Side-chain swaps in a nanobody designed against sigma-54

The starting design is a 126-residue nanobody (VHH) that sits against a strand and a helix of RNA polymerase subunit sigma-54 from Cryomorphaceae. Every structure and binding outcome described here is computed, not measured.

Target sequence, possibly one domain of the protein: MDKTIQPVNFNASQDLLIHVGEIFDKLDKFNDKIVSADIYLKSLRETPTKEKKIEVRLFIPGKDIFIEQQADSFISAAQQAFDRLKVIIIKDKEKQKSY

Starting nanobody: QVQLVESGGGLVQAGGSLRLSCAASGNIDDTYAAGWYRQTPGSQRELVATIDVSDDDYAGNTNYVDSVKGRFTISGDNAKNTVYLQMSSLKPEDTAVYYCNLDSLDPEFRIYIRYWGQGTQVTVSS

A model of the two together, with the target as the first chain:
């Protein structure tokens, strides 16, 4: 899938951007219909233990999916966001019974 | 999993009226908004109208793009799980593919989802 990863109001290291990209690239293993993702990295100052936020928007045929995740690091936030998104995109791939 | 099916499009003369329908099926319990967008070839989808959804009631706040104010009305029918766009005083500039959307929040994972229909063509002739 195509991705844009944008640090908001700070300079992110290249290693951070690569690692975040690798985490979300794994979503393609679970759903090959993901067209693109927009990923924003934000530093917060609201609490000492949740200073980093990631915002992710996935574009899939027939739907757009949006998530926010906070953690004490961008990598932790990205991994937690990935885990939450994985469940939804697997369900999107499957033909489900009515519920 | 929400599925949306638009209907009611077609060819109409300028000054005429159409009513678009968007039938929703699947798990719609967590819907908080619905809307209509339109798209012409070579352009991005543009917002036409939105309606807030509260407790499965389509009686919330509405919002319209300026070019359709006073001519278009968005509404819903809770019993049929259907969103409508009543279009009046149609102009050739309203010619587009119209898409409905439903916005939901997945309560388990707190993920926002915007569902799209397949689109219905509206053509307004002079």
């Amino acid at each position: 899938m195509d991705k844009t990863i944008q640090p908001v109001n700070f300079n992110a290291s290249q290693d951070l951007l690569i690692h975040v990209g690798e985490i979300f690239d794994k979503l393609d293993k679970f759903n090959d219909k993901i067209v693109s993702a927009d990923i924003y990295l934000k530093s917060l100052r609201e609490t000492p233990t949740k200073e980093k936020k990631i915002e992710v928007r996935l574009f899939i045929p027939g739907k757009d999916i949006f998530i926010e995740q906070q953690a004490d690091s961008f990598i932790s936030a990205a991994q937690q966001a990935f885990d939450r998104l994985k469940v939804i995109i697997i369900k999107d791939k499957e033909k489900q019974k009515s519920y | 999993q929400v599925q949306l099916v638009e209907s009611g499009g077609g060819l109409v003369q300028a000054g005429g009226s159409l009513r678009l329908s968007c039938a929703a099926s699947g798990n719609i319990d967590d819907t908080y908004a619905a809307g209509w967008y339109r798209q012409t070839p070579g352009s991005q989808r543009e917002l036409v109208a939105t309606i807030d959804v509260s407790d499965d009631d389509y009686a919330g706040n509405t919002n319209y793009v300026d070019s359709v104010k006073g001519r278009f009305t968005i509404s819903g029918d809770n019993a049929k799980n259907t969103v409508y766009l009543q279009m009046s005083s149609l102009k050739p500039e309203d010619t587009a593919v119209y898409y409905c959307n439903l916005d939901s929040l997945d309560p388990e994972f707190r993920i926002y989802i915007r569902y799209w229909g397949q689109g219905t063509q509206v053509t307004v002739s002079s």

Numbering runs sequentially along each chain and follows no antibody scheme. The binder's CDR3 and the framework just after it lie along the target strand, with binder Y112, R114 and W116 making backbone-to-backbone hydrogen bonds to target F66, D64 and G62, respectively. Binder I113 and Y115 rest against target K63. Toward the helix, binder I111 nestles among target I67, R84 and I88, and binder F109 leans on target V87. Backbone hydrogen bonds also link binder F109 and R110 to target R84.

Q: What do the CDR3 swaps R110S and I113L do to the starting design?

A: Predicted binding is weaker, so the start remains the running best. Serine keeps the backbone hydrogen bond to target R84, while leucine touches target I65 in place of K63. Leucine branches farther from the backbone than isoleucine, which may change its fit along the strand, but the trial cannot separate the two swaps.

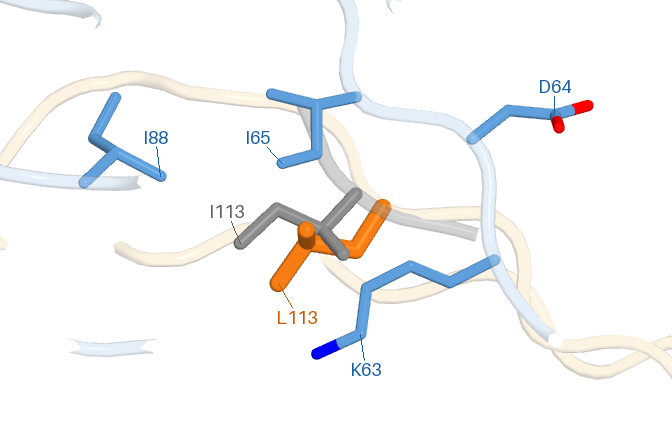
Binder swap I113L is shown near target K63, D64, I65 and I88, with the old side chain gray, the new one orange and the target's residues blue. Throughout, dashed lines are the polar contacts of just the one model drawn; the description keeps to bonds found in a majority of the models.

Q: What happens with Y115F, at the end of CDR3?

A: The prediction is about the same, and tyrosine stays. Either ring lies against target K63, which suggests that the tyrosine hydroxyl adds little in this design.

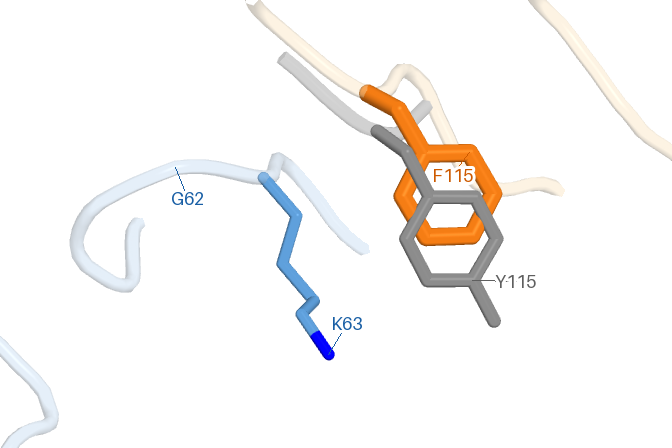
Binder swap Y115F is shown with target G62 and K63.

Q: How do F109L and R114S, both in CDR3, fare together?

A: The calculation disfavors the pair, and it is dropped. Leucine retains the contacts with target R84 and V87 and also reaches I88. Serine preserves the backbone pairing with target D64 and removes a positive charge from beside target R57. Both changes look harmless or helpful, so the contacts do not explain the loss.

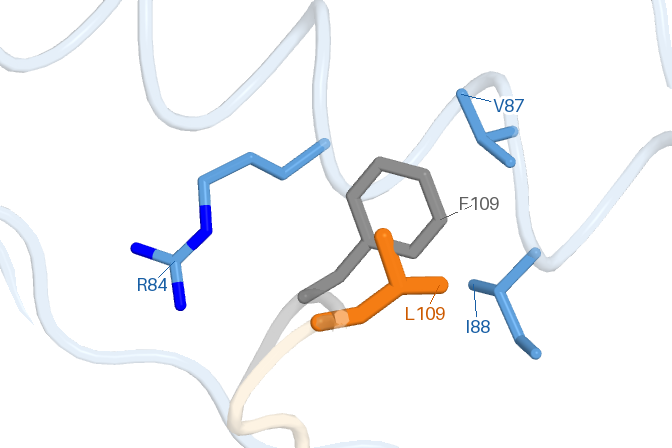
Binder swap F109L appears beside target R84, V87 and I88.

Q: What does Y112M do where CDR3 meets the target strand?

A: Predicted binding is essentially unchanged, and the swap is not kept. Methionine, like tyrosine, lies against target F66 and pairs with its backbone. A flexible nonpolar chain can apparently cover this ring about as well as an aromatic one.

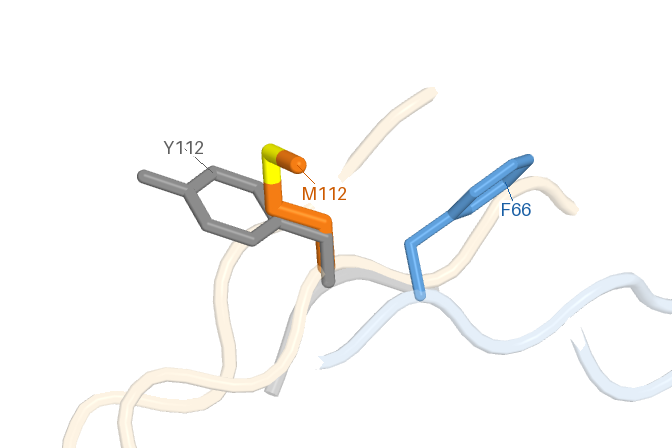
Binder swap Y112M is drawn with target F66.

Q: And Y115W, which puts a larger ring at the end of CDR3?

A: The calculation has no clear preference, so the start is still the running best. Tryptophan rests on target K63 as tyrosine does and finds no new partner. Any of the rings tried seems adequate to cover the lysine's hydrocarbon stem.

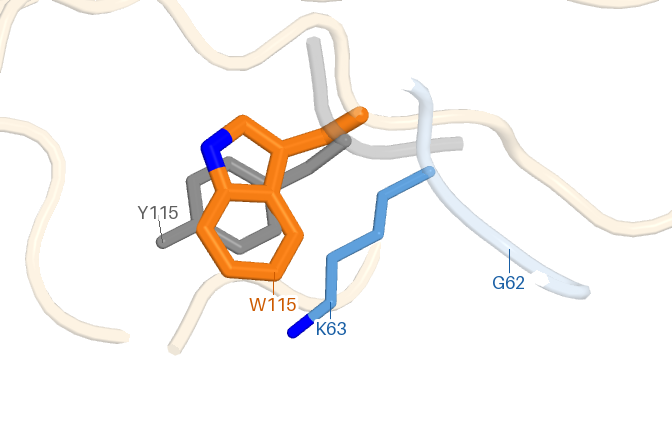
Binder swap Y115W is shown with target G62 and K63.

Q: What comes of D106Y, earlier in CDR3?

A: Predicted binding is stronger, and this becomes the running best. The aspartate only grazes target I88, whereas tyrosine settles against both I88 and K91 on the helix. An aromatic ring probably suits the isoleucine and the lysine's stem better than a short, charged group does. Binder R114 also no longer sits close to the like charge of target R57.

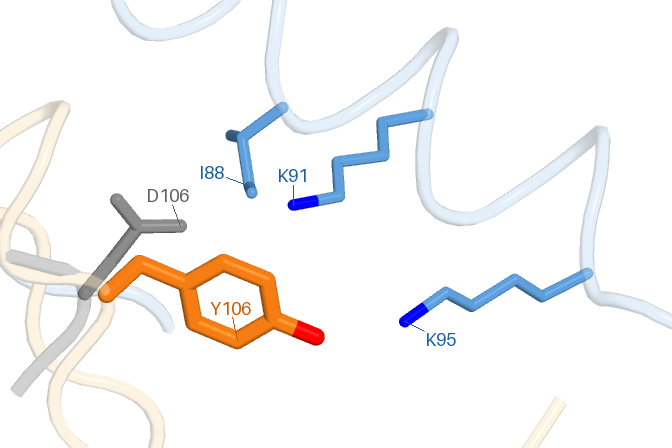
Binder swap D106Y appears with target I88, K91 and K95.

Q: With Y106 in place, what do the CDR3 swaps E108V and I111Q do?

A: They are heavily disfavored by the calculation and are discarded. The variant cannot be placed reliably on the target, so its contacts are unknown. Beforehand, binder E108 has no consistent partner, while I111 sits among target I67, R84 and I88. A polar amide in that largely nonpolar patch is a plausible cause, though neither swap is tested alone.

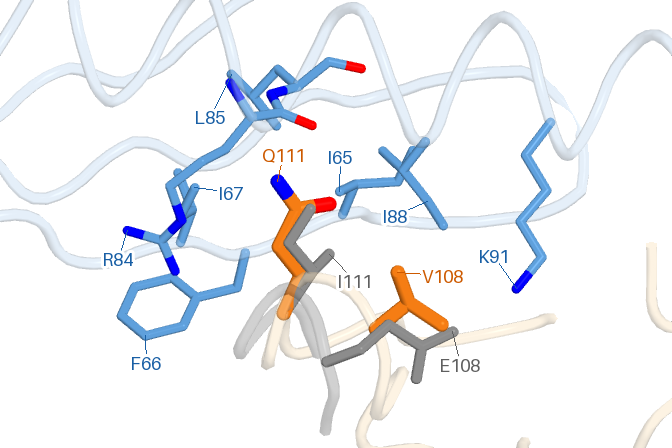
Binder swaps I111Q and E108V are laid onto the earlier design's pose, with target residues including I67, R84, L85 and I88.

Q: What about Y58F in CDR2 together with R110N in CDR3?

A: The calculation favors this pair, and both swaps join D106Y in the running best. Position 58 makes no lasting contact with either ring. At 110, the backbone hydrogen bond to target R84 gives way to glancing contacts with target F66, I67, E68 and R84. Binder F109 now also presses on target R84 and I88, and binder I111 reaches target L85. Asparagine may let the loop settle closer to the helix, but a contribution from Y58F cannot be excluded.

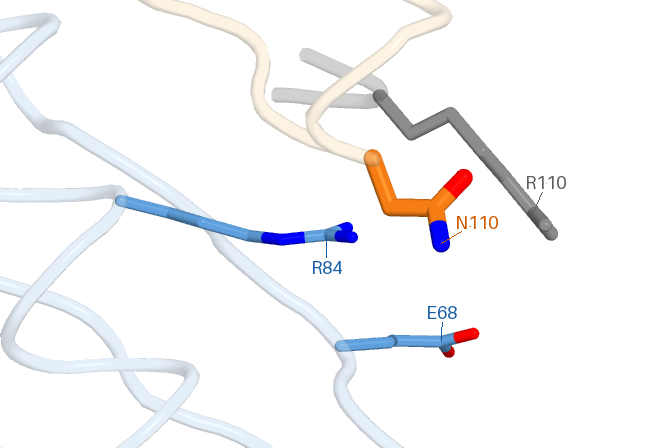
Binder swap R110N is drawn with target E68 and R84.

Q: How does the design respond to Y106F and I111F in CDR3?

A: Predicted binding is far weaker, and neither is kept. In the running best, Y106 touches target I88 and hydrogen-bonds to target K95, while phenylalanine, lacking the hydroxyl, holds neither. F111 keeps target I67 and I88 but loses R84 and L85, and binder F109 loses its packing against the helix. The missing hydroxyl, a ring too bulky for position 111, or both could be responsible.

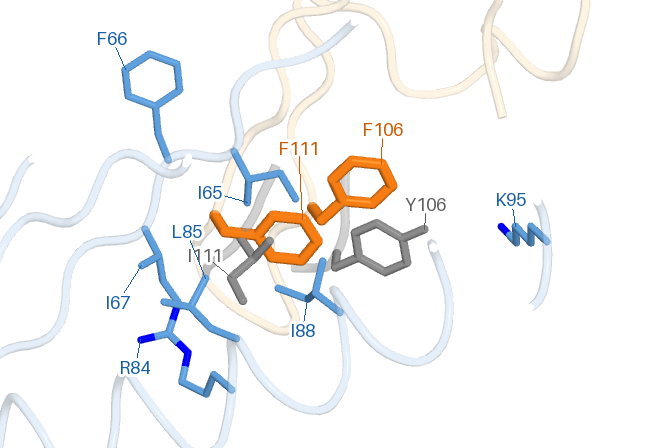
Binder swaps I111F and Y106F are shown with target residues including I67, R84, L85, I88 and K95.

Q: What follows from E108Q, which removes a charge from CDR3?

A: It is disfavored, and glutamate stays. E108 brushes target R84 in the running best, whereas glutamine has no persistent contact. Attraction between the acid and the arginine may help, although so light a contact is thin evidence.

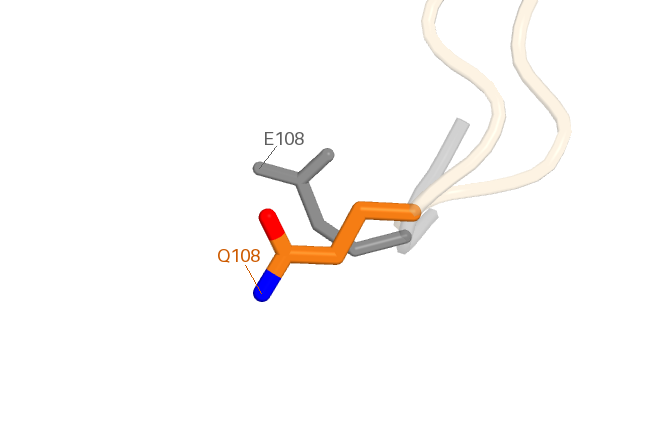
Binder swap E108Q is shown with no target residue near enough to draw.

Q: What does N110S do on its own?

A: Predicted binding falls sharply, so asparagine is retained. Serine trades the light contacts with the target strand and helix for a backbone hydrogen bond to target R84. Meanwhile, binder Y106 loses its packing with target I88, and binder F109 with target R84 and V87. Position 110 thus seems to matter through how it seats the surrounding loop.

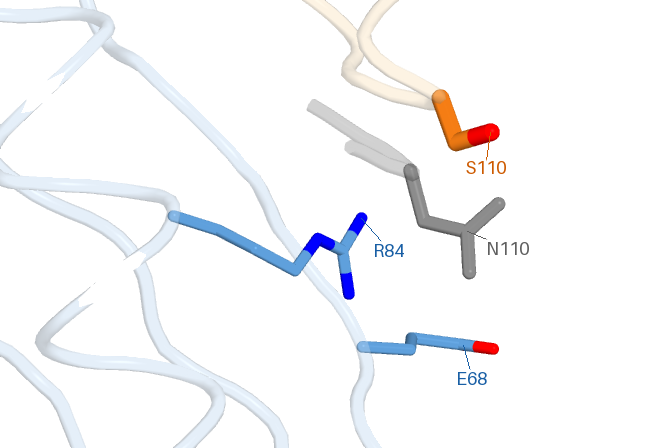
Binder swap N110S appears with target E68 and R84.

Q: How do the neighboring CDR3 swaps I113V and R114S fare?

A: The calculation strongly disfavors them, leaving the running best unchanged. There, I113 spans target K63, I65 and D92, and the shorter valine no longer reaches D92. Serine keeps the backbone pairing with target D64, but binder F109 stops resting on target R84. A lost bridge between strand and helix may contribute, as may the missing arginine side chain.

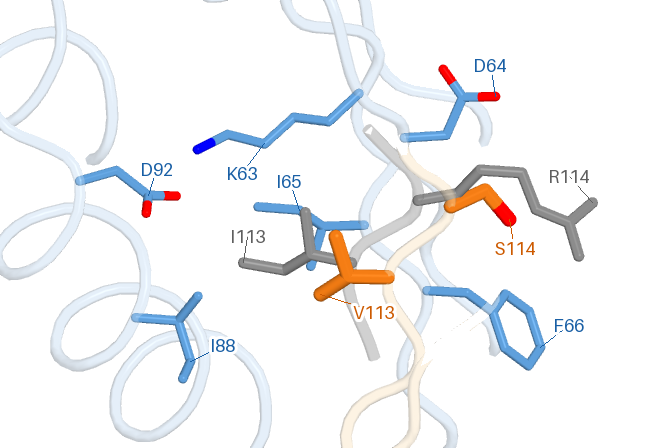
Binder swaps I113V and R114S are drawn with target K63, D64, I65, F66, I88 and D92.

Q: What if I113V comes with D55N in CDR2 instead?

A: Predicted binding is weaker, and the pair is set aside. Position 55 has no stable target contact before or after. Valine again misses target D92, and a new contact between binder Q1 and target K95 does not make up the loss. Valine is the common suspect in this trial and the previous one, though neither isolates it.

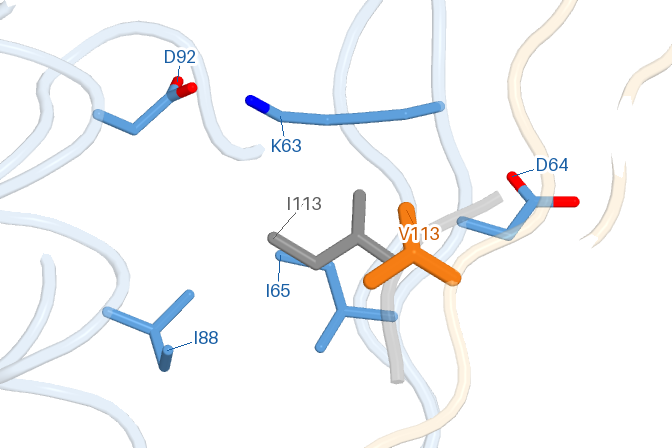
Binder swap I113V is shown with target K63, D64, I65, I88 and D92.

Q: What is the effect of Y112F in CDR3?

A: The prediction hardly moves, and tyrosine remains. Phenylalanine keeps both the packing and the backbone pairing with target F66, so the hydroxyl appears dispensable. Binder N27 gains a backbone-to-backbone hydrogen bond with target Q96, without evident benefit.

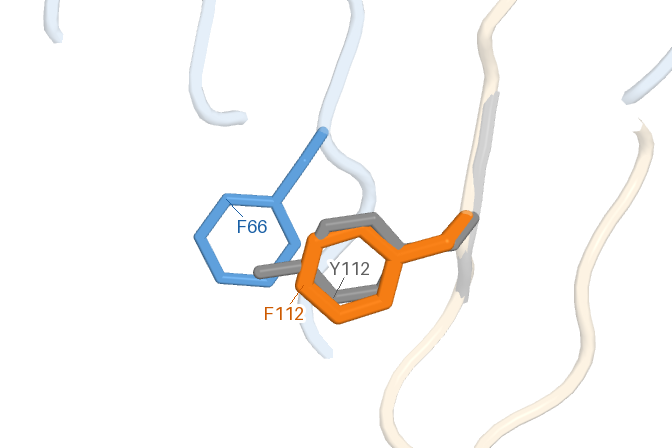
Binder swap Y112F appears beside target F66.

Q: What happens when I113F is made alone?

A: Predicted binding is much weaker, so isoleucine stays. The ring keeps target K63 and I65 but exchanges D92 for I88. Binder F109 loses its packing with target R84, and binder I111 with target L85. The backbone hydrogen bond from binder N110 to target R84 appears, and binder R114 again nears the positive target R57. The bulkier side chain probably shifts the loop's seat on the helix.

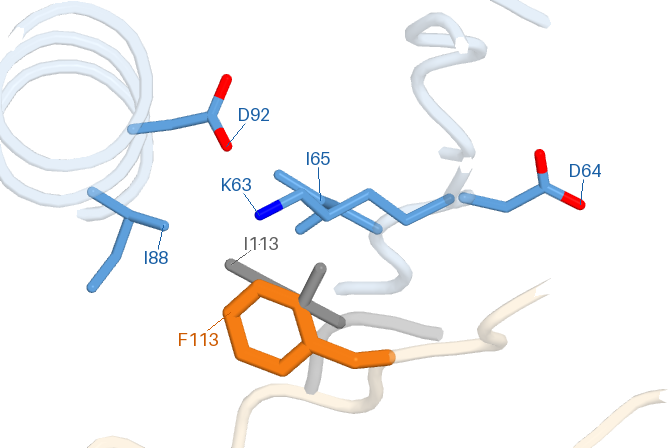
Binder swap I113F is drawn with target K63, D64, I65, I88 and D92.

Q: How do the CDR3 swaps F109V and I113M perform?

A: This pair is disfavored by a wide margin and is not carried forward. F109 covers target R84, V87 and I88, whereas valine rests only on V87 and makes a backbone hydrogen bond to R84. Methionine keeps target K63 and I65 but loses D92. Each swap gives up packing on the helix, so either could account for the result.

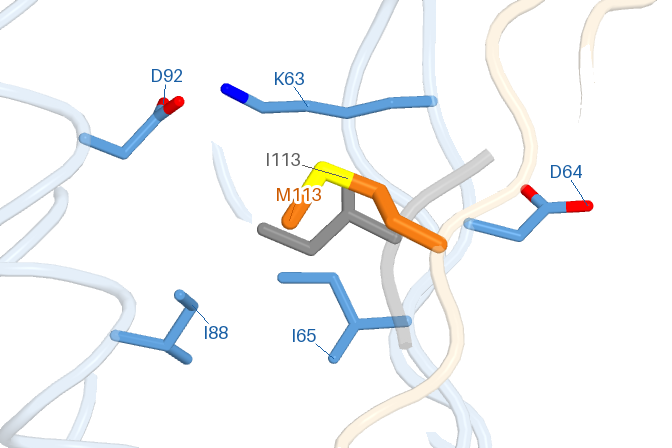
Binder swap I113M is shown with target K63, D64, I65, I88 and D92.

Q: Which design is the best overall?

A: It is the one carrying Y58F, D106Y and R110N. Its predicted binding is far stronger than that of the start, and its interface is modelled with moderate confidence.

Final nanobody: QVQLVESGGGLVQAGGSLRLSCAASGNIDDTYAAGWYRQTPGSQRELVATIDVSDDDFAGNTNYVDSVKGRFTISGDNAKNTVYLQMSSLKPEDTAVYYCNLDSLYPEFNIYIRYWGQGTQVTVSS

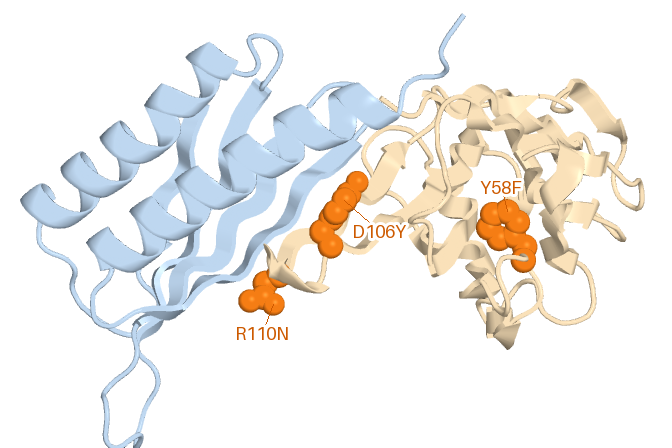
The whole final complex has the target in pale blue and the binder in pale orange, with side chains that differ from the start as orange spheres.

Q: What does this target want from a binder?

A: The predictions favor a binder that pairs with the target strand while covering the adjacent helix with nonpolar side chains. Binder positions 112, 114 and 116 supply the backbone pairing with target F66, D64 and G62. There is latitude here, since tyrosine, phenylalanine or methionine serves at 112. All three aromatic rings tried serve at 115 in the starting design, although in the final one Y115 also hydrogen-bonds to target D92.

The helix side looks more demanding. The predictions favor tyrosine at binder 106, against target I88 and K95, and phenylalanine at binder 109, across target R84, V87 and I88. They favor isoleucine at binder 111 and 113, where it touches both strand and helix. Binder N110 is preferred to serine and E108 to glutamine, despite their light contacts.

The calculation argues most directly against N110S, I113F and E108Q, each tested alone. Smaller side chains at binder 109, glutamine or phenylalanine at 111, other aliphatic residues at 113, Y106F and R114S also look best avoided, though that evidence comes from paired swaps. Regaining a backbone hydrogen bond to target R84 at the expense of packing on the helix is repeatedly a poor trade in these predictions.